Biochemist: The target is an Fe-containing alcohol dehydrogenase-like C-terminal domain-containing protein from a marine sediment metagenome: MLLGSLLAGMALGEAGVGAVHALAHVLGGRHGVGHGVANALFLPYVMAFNRIGCREKYAKVASLLGERVEGLSLDRASLAAVEAVRTLSDDLGIPQRLSDLGIPEDSLDLMAETSMQTQGRILANNPRVVSLSDAKRILREAY

The starting binder is a nanobody: DVQLQASGGGSVQAGGSLRLSCVASQNIDDFFSEGWYRQVPGSQRERVALIRFTGAIYAGSVEGRFTISRDNAKNSIYLQMNNLKPEDSAVYYCRASFVGLYWGQGTQVTVSS

Predicted structure:
């Protein structure tokens, strides 16, 4: 089962990953990164951003990914989902940072701007509102 | 930004022990996970040990011989390496996950037979 298919079928839903798709589309269009790799790269960073509004859903995702979340606070169980995705991506050999793909650091602001300009419908499906500064921060954290 | 500084590498005979240390620039309680990775030239970096909220995980090749631990008072993550083998020779890197991923500088471990 591929990472993207597994997570789309679990508790995250299409709306839970709107920012992933928006950023992945821009990365693919500007730098030729394959859609699956781009989605997988952004997923844990976007999950960390969205987590505030998705804690219960993310705790379920952690459990479905095989993490033992019994006894953890809801906050930590939701963070366990983010780390389970990172661990899975690591096991699959997926690049986990934009710098690992040779993306120039000085292109991150333009990528954020392009996402806000061209991906509005997809971004609207994200459970948390994404401002320009949020998009820039997500890209910096992924760099 | 998180800064990580790894140390404790060196040369040791097979069967020996080393303890790697990684000092973080900020409170390690804030991290989502902390771990140690290693890399032999020409190979991909591989995960050796990782502490997550759900517990520690280890590569099968080091389980029972290596122990990852934390000292929050010193903002430090440790890798105790016992019964070292020549195949454990590599550059070892510490990694922390916060919102992003942060890596320390490598520290060389060389195990001679």
């Amino acid at each position: 089962m591929l990472l993207g298919s597994l997570l789309a079928g679990m508790a995250l839903g299409e709306a839970g990953v709107g920012a992933v798709h928006a950023l992945a589309h821009v990365l693919g269009g500007r730098h030729g990164v394959g859609h699956g790799v781009a989605n997988a790269l952004f997923l844990p960073y976007v999950m960390a951003f969205n987590r505030i509004g998705c804690r219960e859903k993310y705790a379920k995702v952690a459990s479905l990914l095989g993490e033992r979340v019994e006894g953890l606070s809801l906050d930590r169980a939701s963070l366990a989902a983010v780390e389970a995705v990172r661990t899975l991506s690591d096991d699959l050999g997926i690049p986990q940072r934009l710098s690992d793909l040779g993306i120039p650091e000085d292109s991150l602001d333009l990528m954020a701007e392009t996402s806000m300009q061209t991906q509005g419908r997809i971004l609207a499906n994200n459970p948390r509102v994404v401002s320009l500064s949020d998009a820039k921060r997500i890209l910096r954290e992924a760099y | 930004d998180v800064q990580l500084q790894a140390s404790g590498g060196g040369s040791v005979q097979a069967g020996g022990s080393l303890r790697l240390s990684c000092v973080a620039s900020q409170n390690i309680d804030d991290f989502f996970s902390e771990g140690w990775y290693r890399q032999v030239p020409g190979s991909q970096r591989e995960r050796v040990a990782l502490i997550r909220f759900t517990g520690a995980i280890y590569a099968g090749s080091v389980e029972g011989r290596f122990t990852i631990s934390r000292d929050n008072a010193k903002n430090s993550i440790y890798l105790q390496m016992n019964n070292l083998k020549p195949e454990d020779s590599a550059v070892y890197y510490c990694r922390a996950s916060f919102v992003g991923l942060y890596w320390g500088q490598g520290t060389q471990v060389t195990v001679s037979s």

Where does it sit?

Structural biologist: On a mostly helical surface, where the target's charged Glu83, Arg86 and Asp90 lie near hydrophobic Leu79. Every structure and binding effect we discuss is computed, not measured. Numbering is sequential along each chain rather than by an antibody scheme.

Biochemist: The first candidate gives the binder p.Ser33Asp, p.Arg52Ile and p.Leu101Trp. Beneficial, detrimental or neutral?

Structural biologist: Predicted to be strongly detrimental, with no reliable pose. In the starting design, Ser33 hydrogen-bonds to target Glu83, Arg52 pairs with target Glu67, and Leu101 rests against target Arg86, Gln96 and Arg97. Any of the three changes could be responsible.

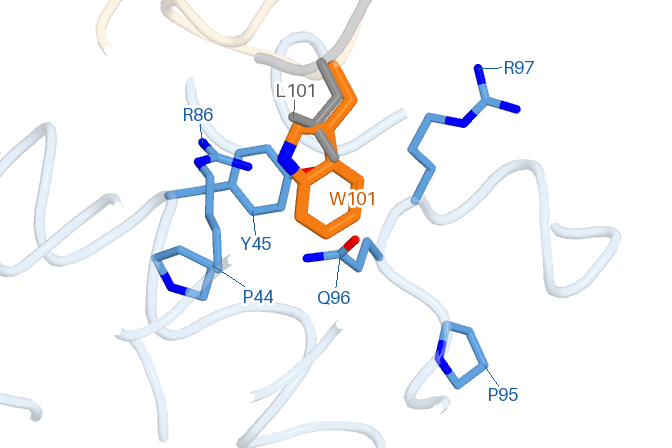
The p.Leu101Trp variant is overlaid on the earlier pose, with the old side chain gray, the new one orange, and target residues including Arg86, Gln96 and Arg97 blue. The close-ups each come from a single predicted structure, whose polar contacts are dashed; the discussion ignores those that don't recur across predictions.

Biochemist: Does p.Phe98Tyr in CDR3 strengthen or weaken binding?

Structural biologist: Neither; predicted binding stays about the same. Phenylalanine only grazes target Arg86. Tyrosine hydrogen-bonds to it, but through the backbone, so the added hydroxyl seems to contribute little. We keep the starting design.

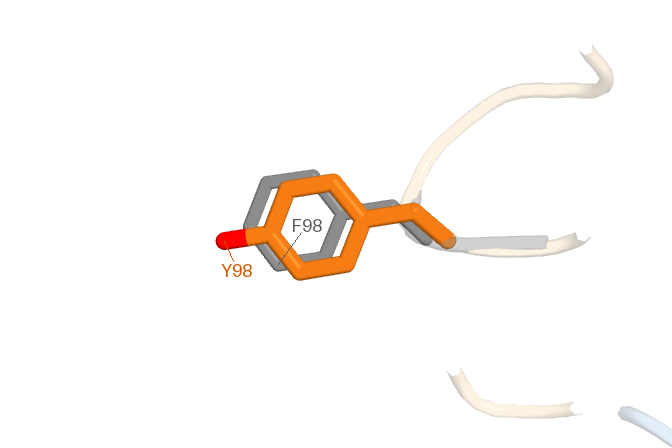
The p.Phe98Tyr substitution is shown with no target residue near enough to draw.

Biochemist: With p.Gly100Ser, is binding kept, gained or lost?

Structural biologist: The prediction is a gain. Glycine makes a backbone hydrogen bond to target Glu141. Serine bonds to that residue's backbone and also packs against it, so a small side chain probably improves the fit. This becomes the incumbent, our best so far.

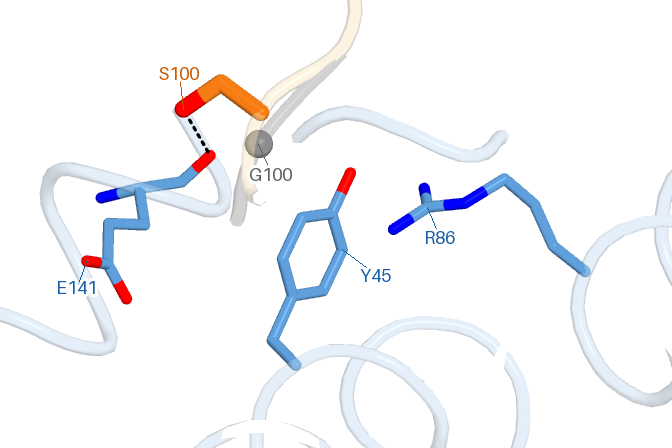
The p.Gly100Ser substitution is shown with target Tyr45, Arg86 and Glu141.

Biochemist: How would you label p.Arg95Asn with p.Leu101Glu?

Structural biologist: Highly detrimental in the model, which finds no convincing pose. The pair removes a salt bridge to target Asp90 and puts a charge where leucine was packing. Their effects can't be separated.

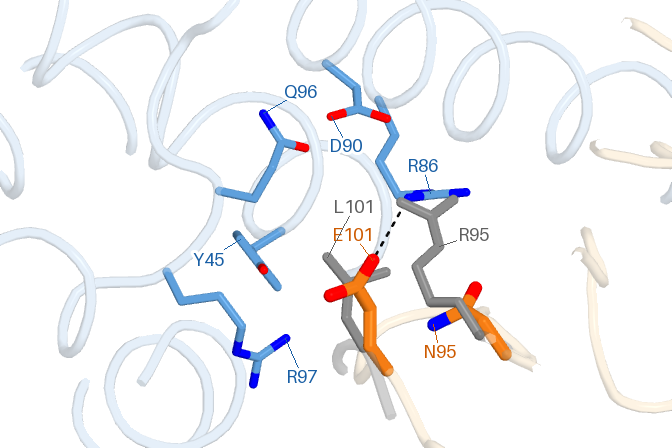
The p.Arg95Asn and p.Leu101Glu substitutions are shown with target Arg86, Asp90, Gln96 and Arg97.

Biochemist: Do p.Phe53Val, p.Phe98Leu and p.Ser100Ala together strengthen or weaken binding?

Structural biologist: They are predicted to strengthen it. In CDR2, Val53 keeps target Arg76 and Leu79, trading Leu72 for Ala80. Leu98 brushes the surface, Ala100 still packs on target Glu141, and binder Val99 now reaches target Tyr45 and Ala48. Smaller side chains may let the loops settle closer, though none earns individual credit. All three enter the incumbent.

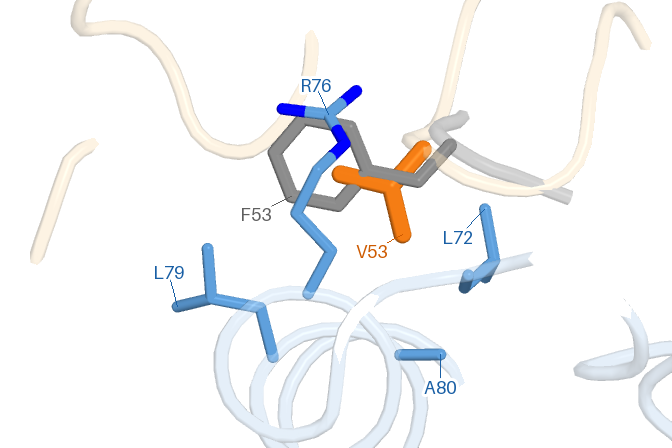
The p.Phe53Val substitution is shown with target Leu72, Arg76, Leu79 and Ala80.

Biochemist: What is expected of p.Ser33Lys in CDR1?

Structural biologist: A large predicted loss, with no dependable pose. Lysine might seem a natural partner for target Glu83, but serine already packs and hydrogen-bonds there, and the longer chain may not fit.

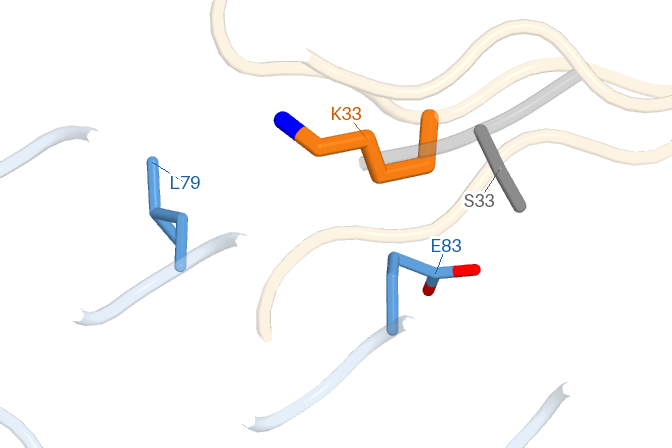
The p.Ser33Lys substitution is shown with target Leu79 and Glu83.

Biochemist: Which label suits p.Phe32Ile, p.Ser33Asp and p.Ile57Val?

Structural biologist: Strongly detrimental, as computed. Ile32 preserves the packing on target Leu79 and Glu83, and position 57 had little contact to lose. Asp33 gains a salt bridge to target Arg86 but puts negative charge beside Glu83, which also loses its bond to binder Ser97. Repulsion is a plausible cause, though not isolated here.

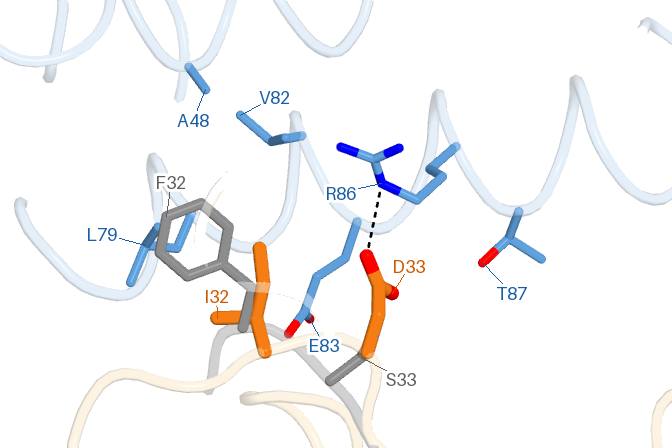
The p.Phe32Ile and p.Ser33Asp substitutions are shown with target Leu79, Val82, Glu83 and Arg86.

Biochemist: Is binding stronger or weaker with p.Phe31Arg?

Structural biologist: Neither, by the prediction. Phenylalanine has no stable contact, while arginine packs on target Arg76 and Leu79, close to the like charges of Arg51 and Arg76. Binder Asp30 gains a salt bridge to Arg76, but binder Phe32 loses its packing. These may cancel, and the incumbent stays.

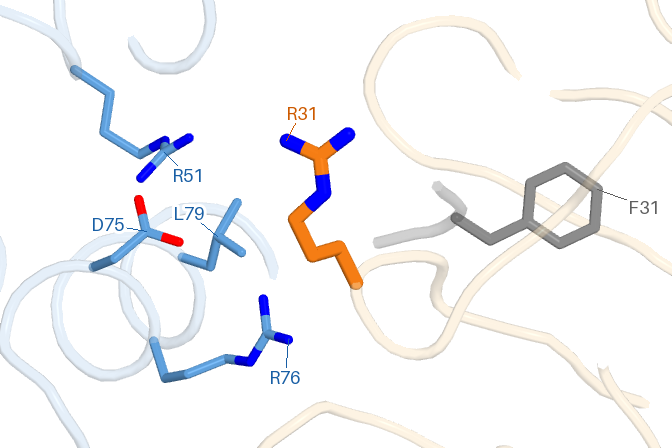
For p.Phe31Arg, the old binder is overlaid on the new pose beside target Arg51, Arg76 and Leu79.

Biochemist: Do p.Val53Leu, p.Arg95Lys and p.Ser97Asp keep, gain or lose binding?

Structural biologist: They are expected to lose binding. Leu53 holds only target Leu79, giving up Arg76 and Ala80, and position 95 has marginal contact either way. Asp97 pairs with target Arg86 but replaces a hydrogen bond to Glu83 with a like-charge approach. Poorer packing and repulsion could both contribute.

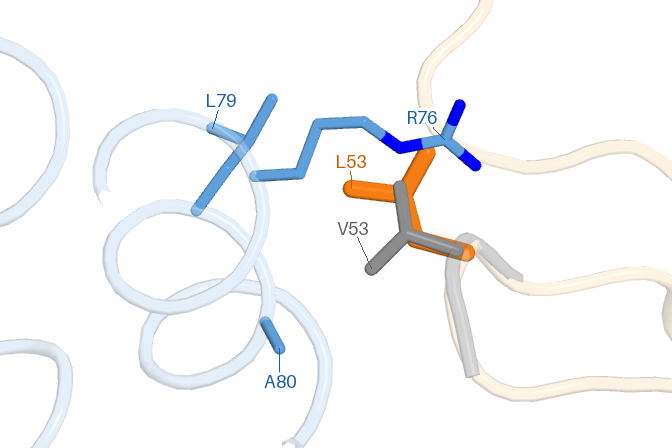
The p.Val53Leu substitution is shown with target Arg76, Leu79 and Ala80.

Biochemist: And your label for p.Phe32Asp, p.Val99Thr and p.Ala100Ser?

Structural biologist: Detrimental, in the prediction. Asp32 brings negative charge near target Glu83. Thr99 loses target Tyr45, Ala48 and the backbone bond to Arg86. Ser100 regains its bond to target Glu141, apparently too little to compensate.

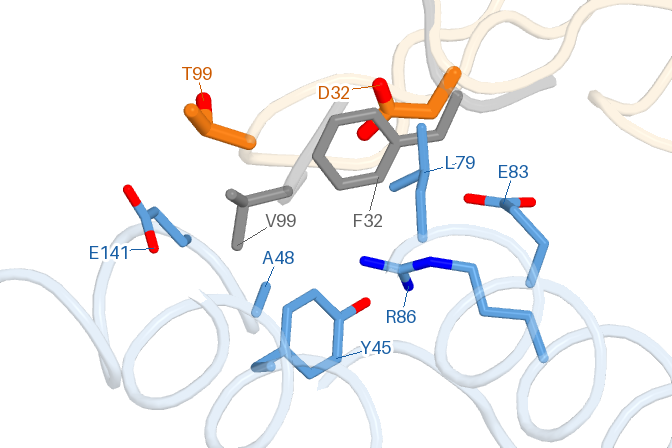
The p.Phe32Asp and p.Val99Thr substitutions are shown with target Tyr45, Ala48, Leu79, Glu83, Arg86 and Glu141.

Biochemist: Does p.Leu101Gln strengthen or weaken binding?

Structural biologist: It is predicted to weaken it. Glutamine hydrogen-bonds to target Tyr45 and Gln96 but gives up leucine's packing on Arg86, Gln96 and Arg97. The carbon stretches of those side chains seem to prefer a nonpolar neighbour.

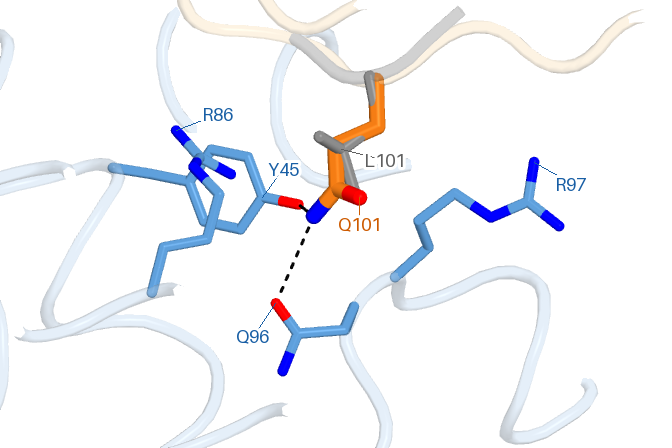
The p.Leu101Gln substitution is shown with target Tyr45, Arg86, Gln96 and Arg97.

Biochemist: What happens to binding with p.Leu50Gly, p.Ser97Asn and p.Leu98Phe?

Structural biologist: Much of it is predicted to go, and no credible pose emerges. Binder Leu50 and Leu98 only skim the target, while Ser97 bonds to target Glu83. Asparagine might crowd that spot, or glycine loosen the fold, but the contacts don't settle it.

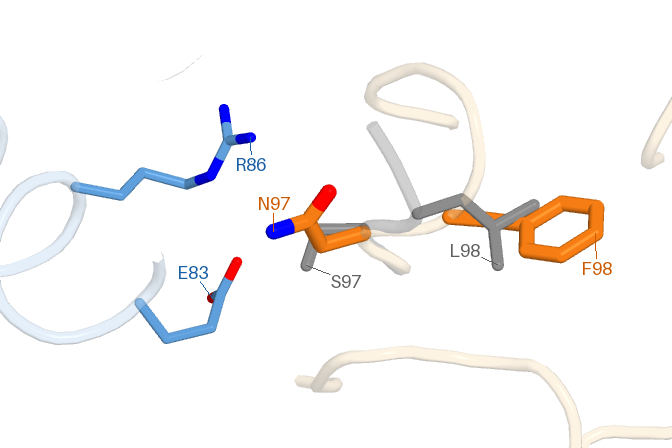
The variant with p.Ser97Asn and p.Leu98Phe is overlaid on the earlier pose beside target Glu83 and Arg86.

Biochemist: Is p.Arg52Glu beneficial, detrimental or neutral?

Structural biologist: Severely detrimental in the model, with no trustworthy pose. Arginine forms a salt bridge with target Glu67 and a hydrogen bond with Thr87. Reversing its charge probably turns attraction into repulsion.

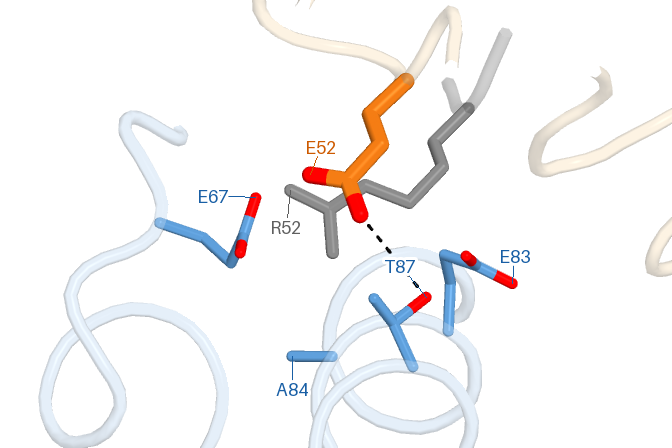
The p.Arg52Glu substitution is shown with target Glu67, Glu83 and Thr87.

Biochemist: Does p.Phe31Arg with p.Leu101Val strengthen or weaken binding?

Structural biologist: The pair is predicted to strengthen it. Val101 keeps target Arg86 and Arg97 while releasing Gln96, and Arg31 packs on target Leu79. The binder's Asp30 pairs with target Arg76, and its Arg52 and Val53 gain contact with target Glu83, although its Phe32 loses its packing and Ser33 its hydrogen bond. Since Arg31 alone was neutral, valine seems to matter, by itself or in combination. Both join the incumbent.

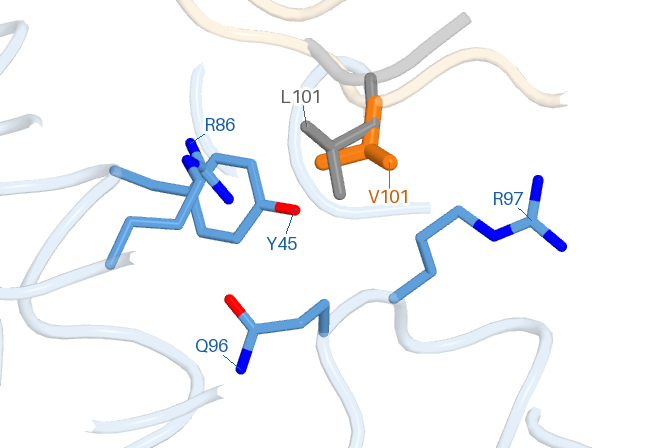
The p.Leu101Val substitution is shown with target Tyr45, Arg86, Gln96 and Arg97.

Biochemist: Does p.Val99Asn keep, gain or lose binding?

Structural biologist: The model expects a loss. The backbone bond to target Arg86 survives, but packing on Ala48 and Glu141 disappears. Despite new salt bridges elsewhere, a polar amide seems a poor replacement for valine's methyl groups.

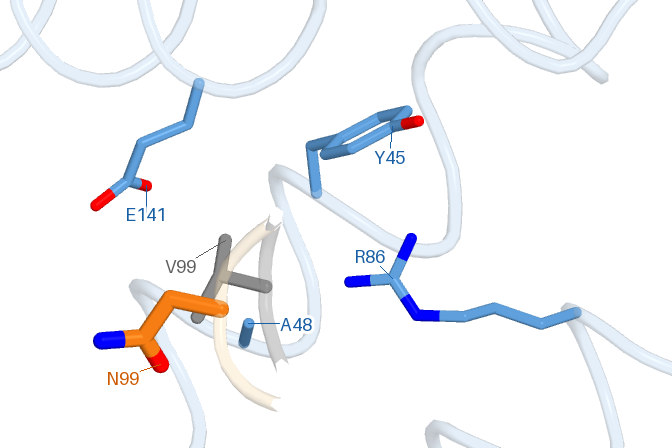
The p.Val99Asn substitution is shown with target Tyr45, Ala48, Arg86 and Glu141.

Biochemist: How would you label p.Arg31Glu?

Structural biologist: Predicted detrimental. Glutamate might be expected to suit nearby target Arg51, yet it makes no lasting contact. Arginine's packing on target Leu79 goes, as does binder Ser97's bond to target Arg86, which may explain the decline.

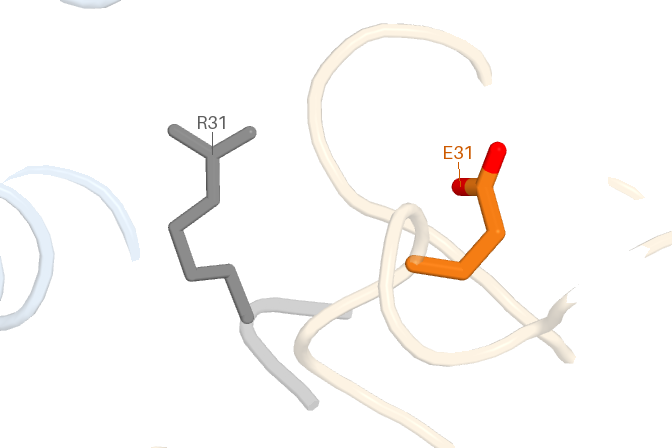
For p.Arg31Glu, the old binder is overlaid on the new pose, with no target residue near enough to draw.

Biochemist: Which design is best overall?

Structural biologist: The incumbent with p.Phe31Arg, p.Phe53Val, p.Phe98Leu, p.Gly100Ala and p.Leu101Val. It is predicted to bind far better than the start, with a confidently modelled interface.

Its sequence is: DVQLQASGGGSVQAGGSLRLSCVASQNIDDRFSEGWYRQVPGSQRERVALIRVTGAIYAGSVEGRFTISRDNAKNSIYLQMNNLKPEDSAVYYCRASLVAVYWGQGTQVTVSS

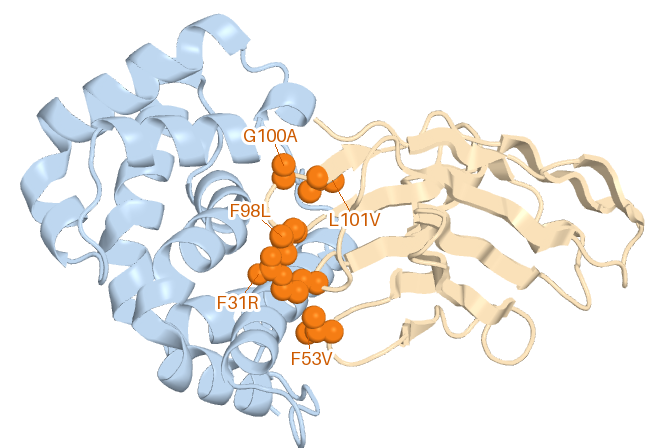
The final complex has the target pale blue, the binder pale orange, and side chains that differ from the start as orange spheres.

Biochemist: So what does this target want from a binder?

Structural biologist: The predictions favor compact nonpolar side chains: valine at binder position 53 against target Arg76, Leu79 and Ala80, valine at 99 against Ala48 and Glu141, and valine at 101 against Arg86 and Arg97. Position 100 suits alanine or serine beside target Glu141.

Around that packing, they favor keeping binder Arg52 for target Glu67 and Thr87, with small serines at 33 and 97. The best model also has binder Asp30 pairing with target Arg76, Arg31 on target Leu79, Tyr37 and Arg95 holding target Asp90, and Arg47 reaching target Asp91.

They argue against lysine at binder position 33, glutamate at 31 or 52, and polar replacements at 99 or 101. Acidic residues near target Glu83 also look unfavorable, although those appear only in combined substitutions.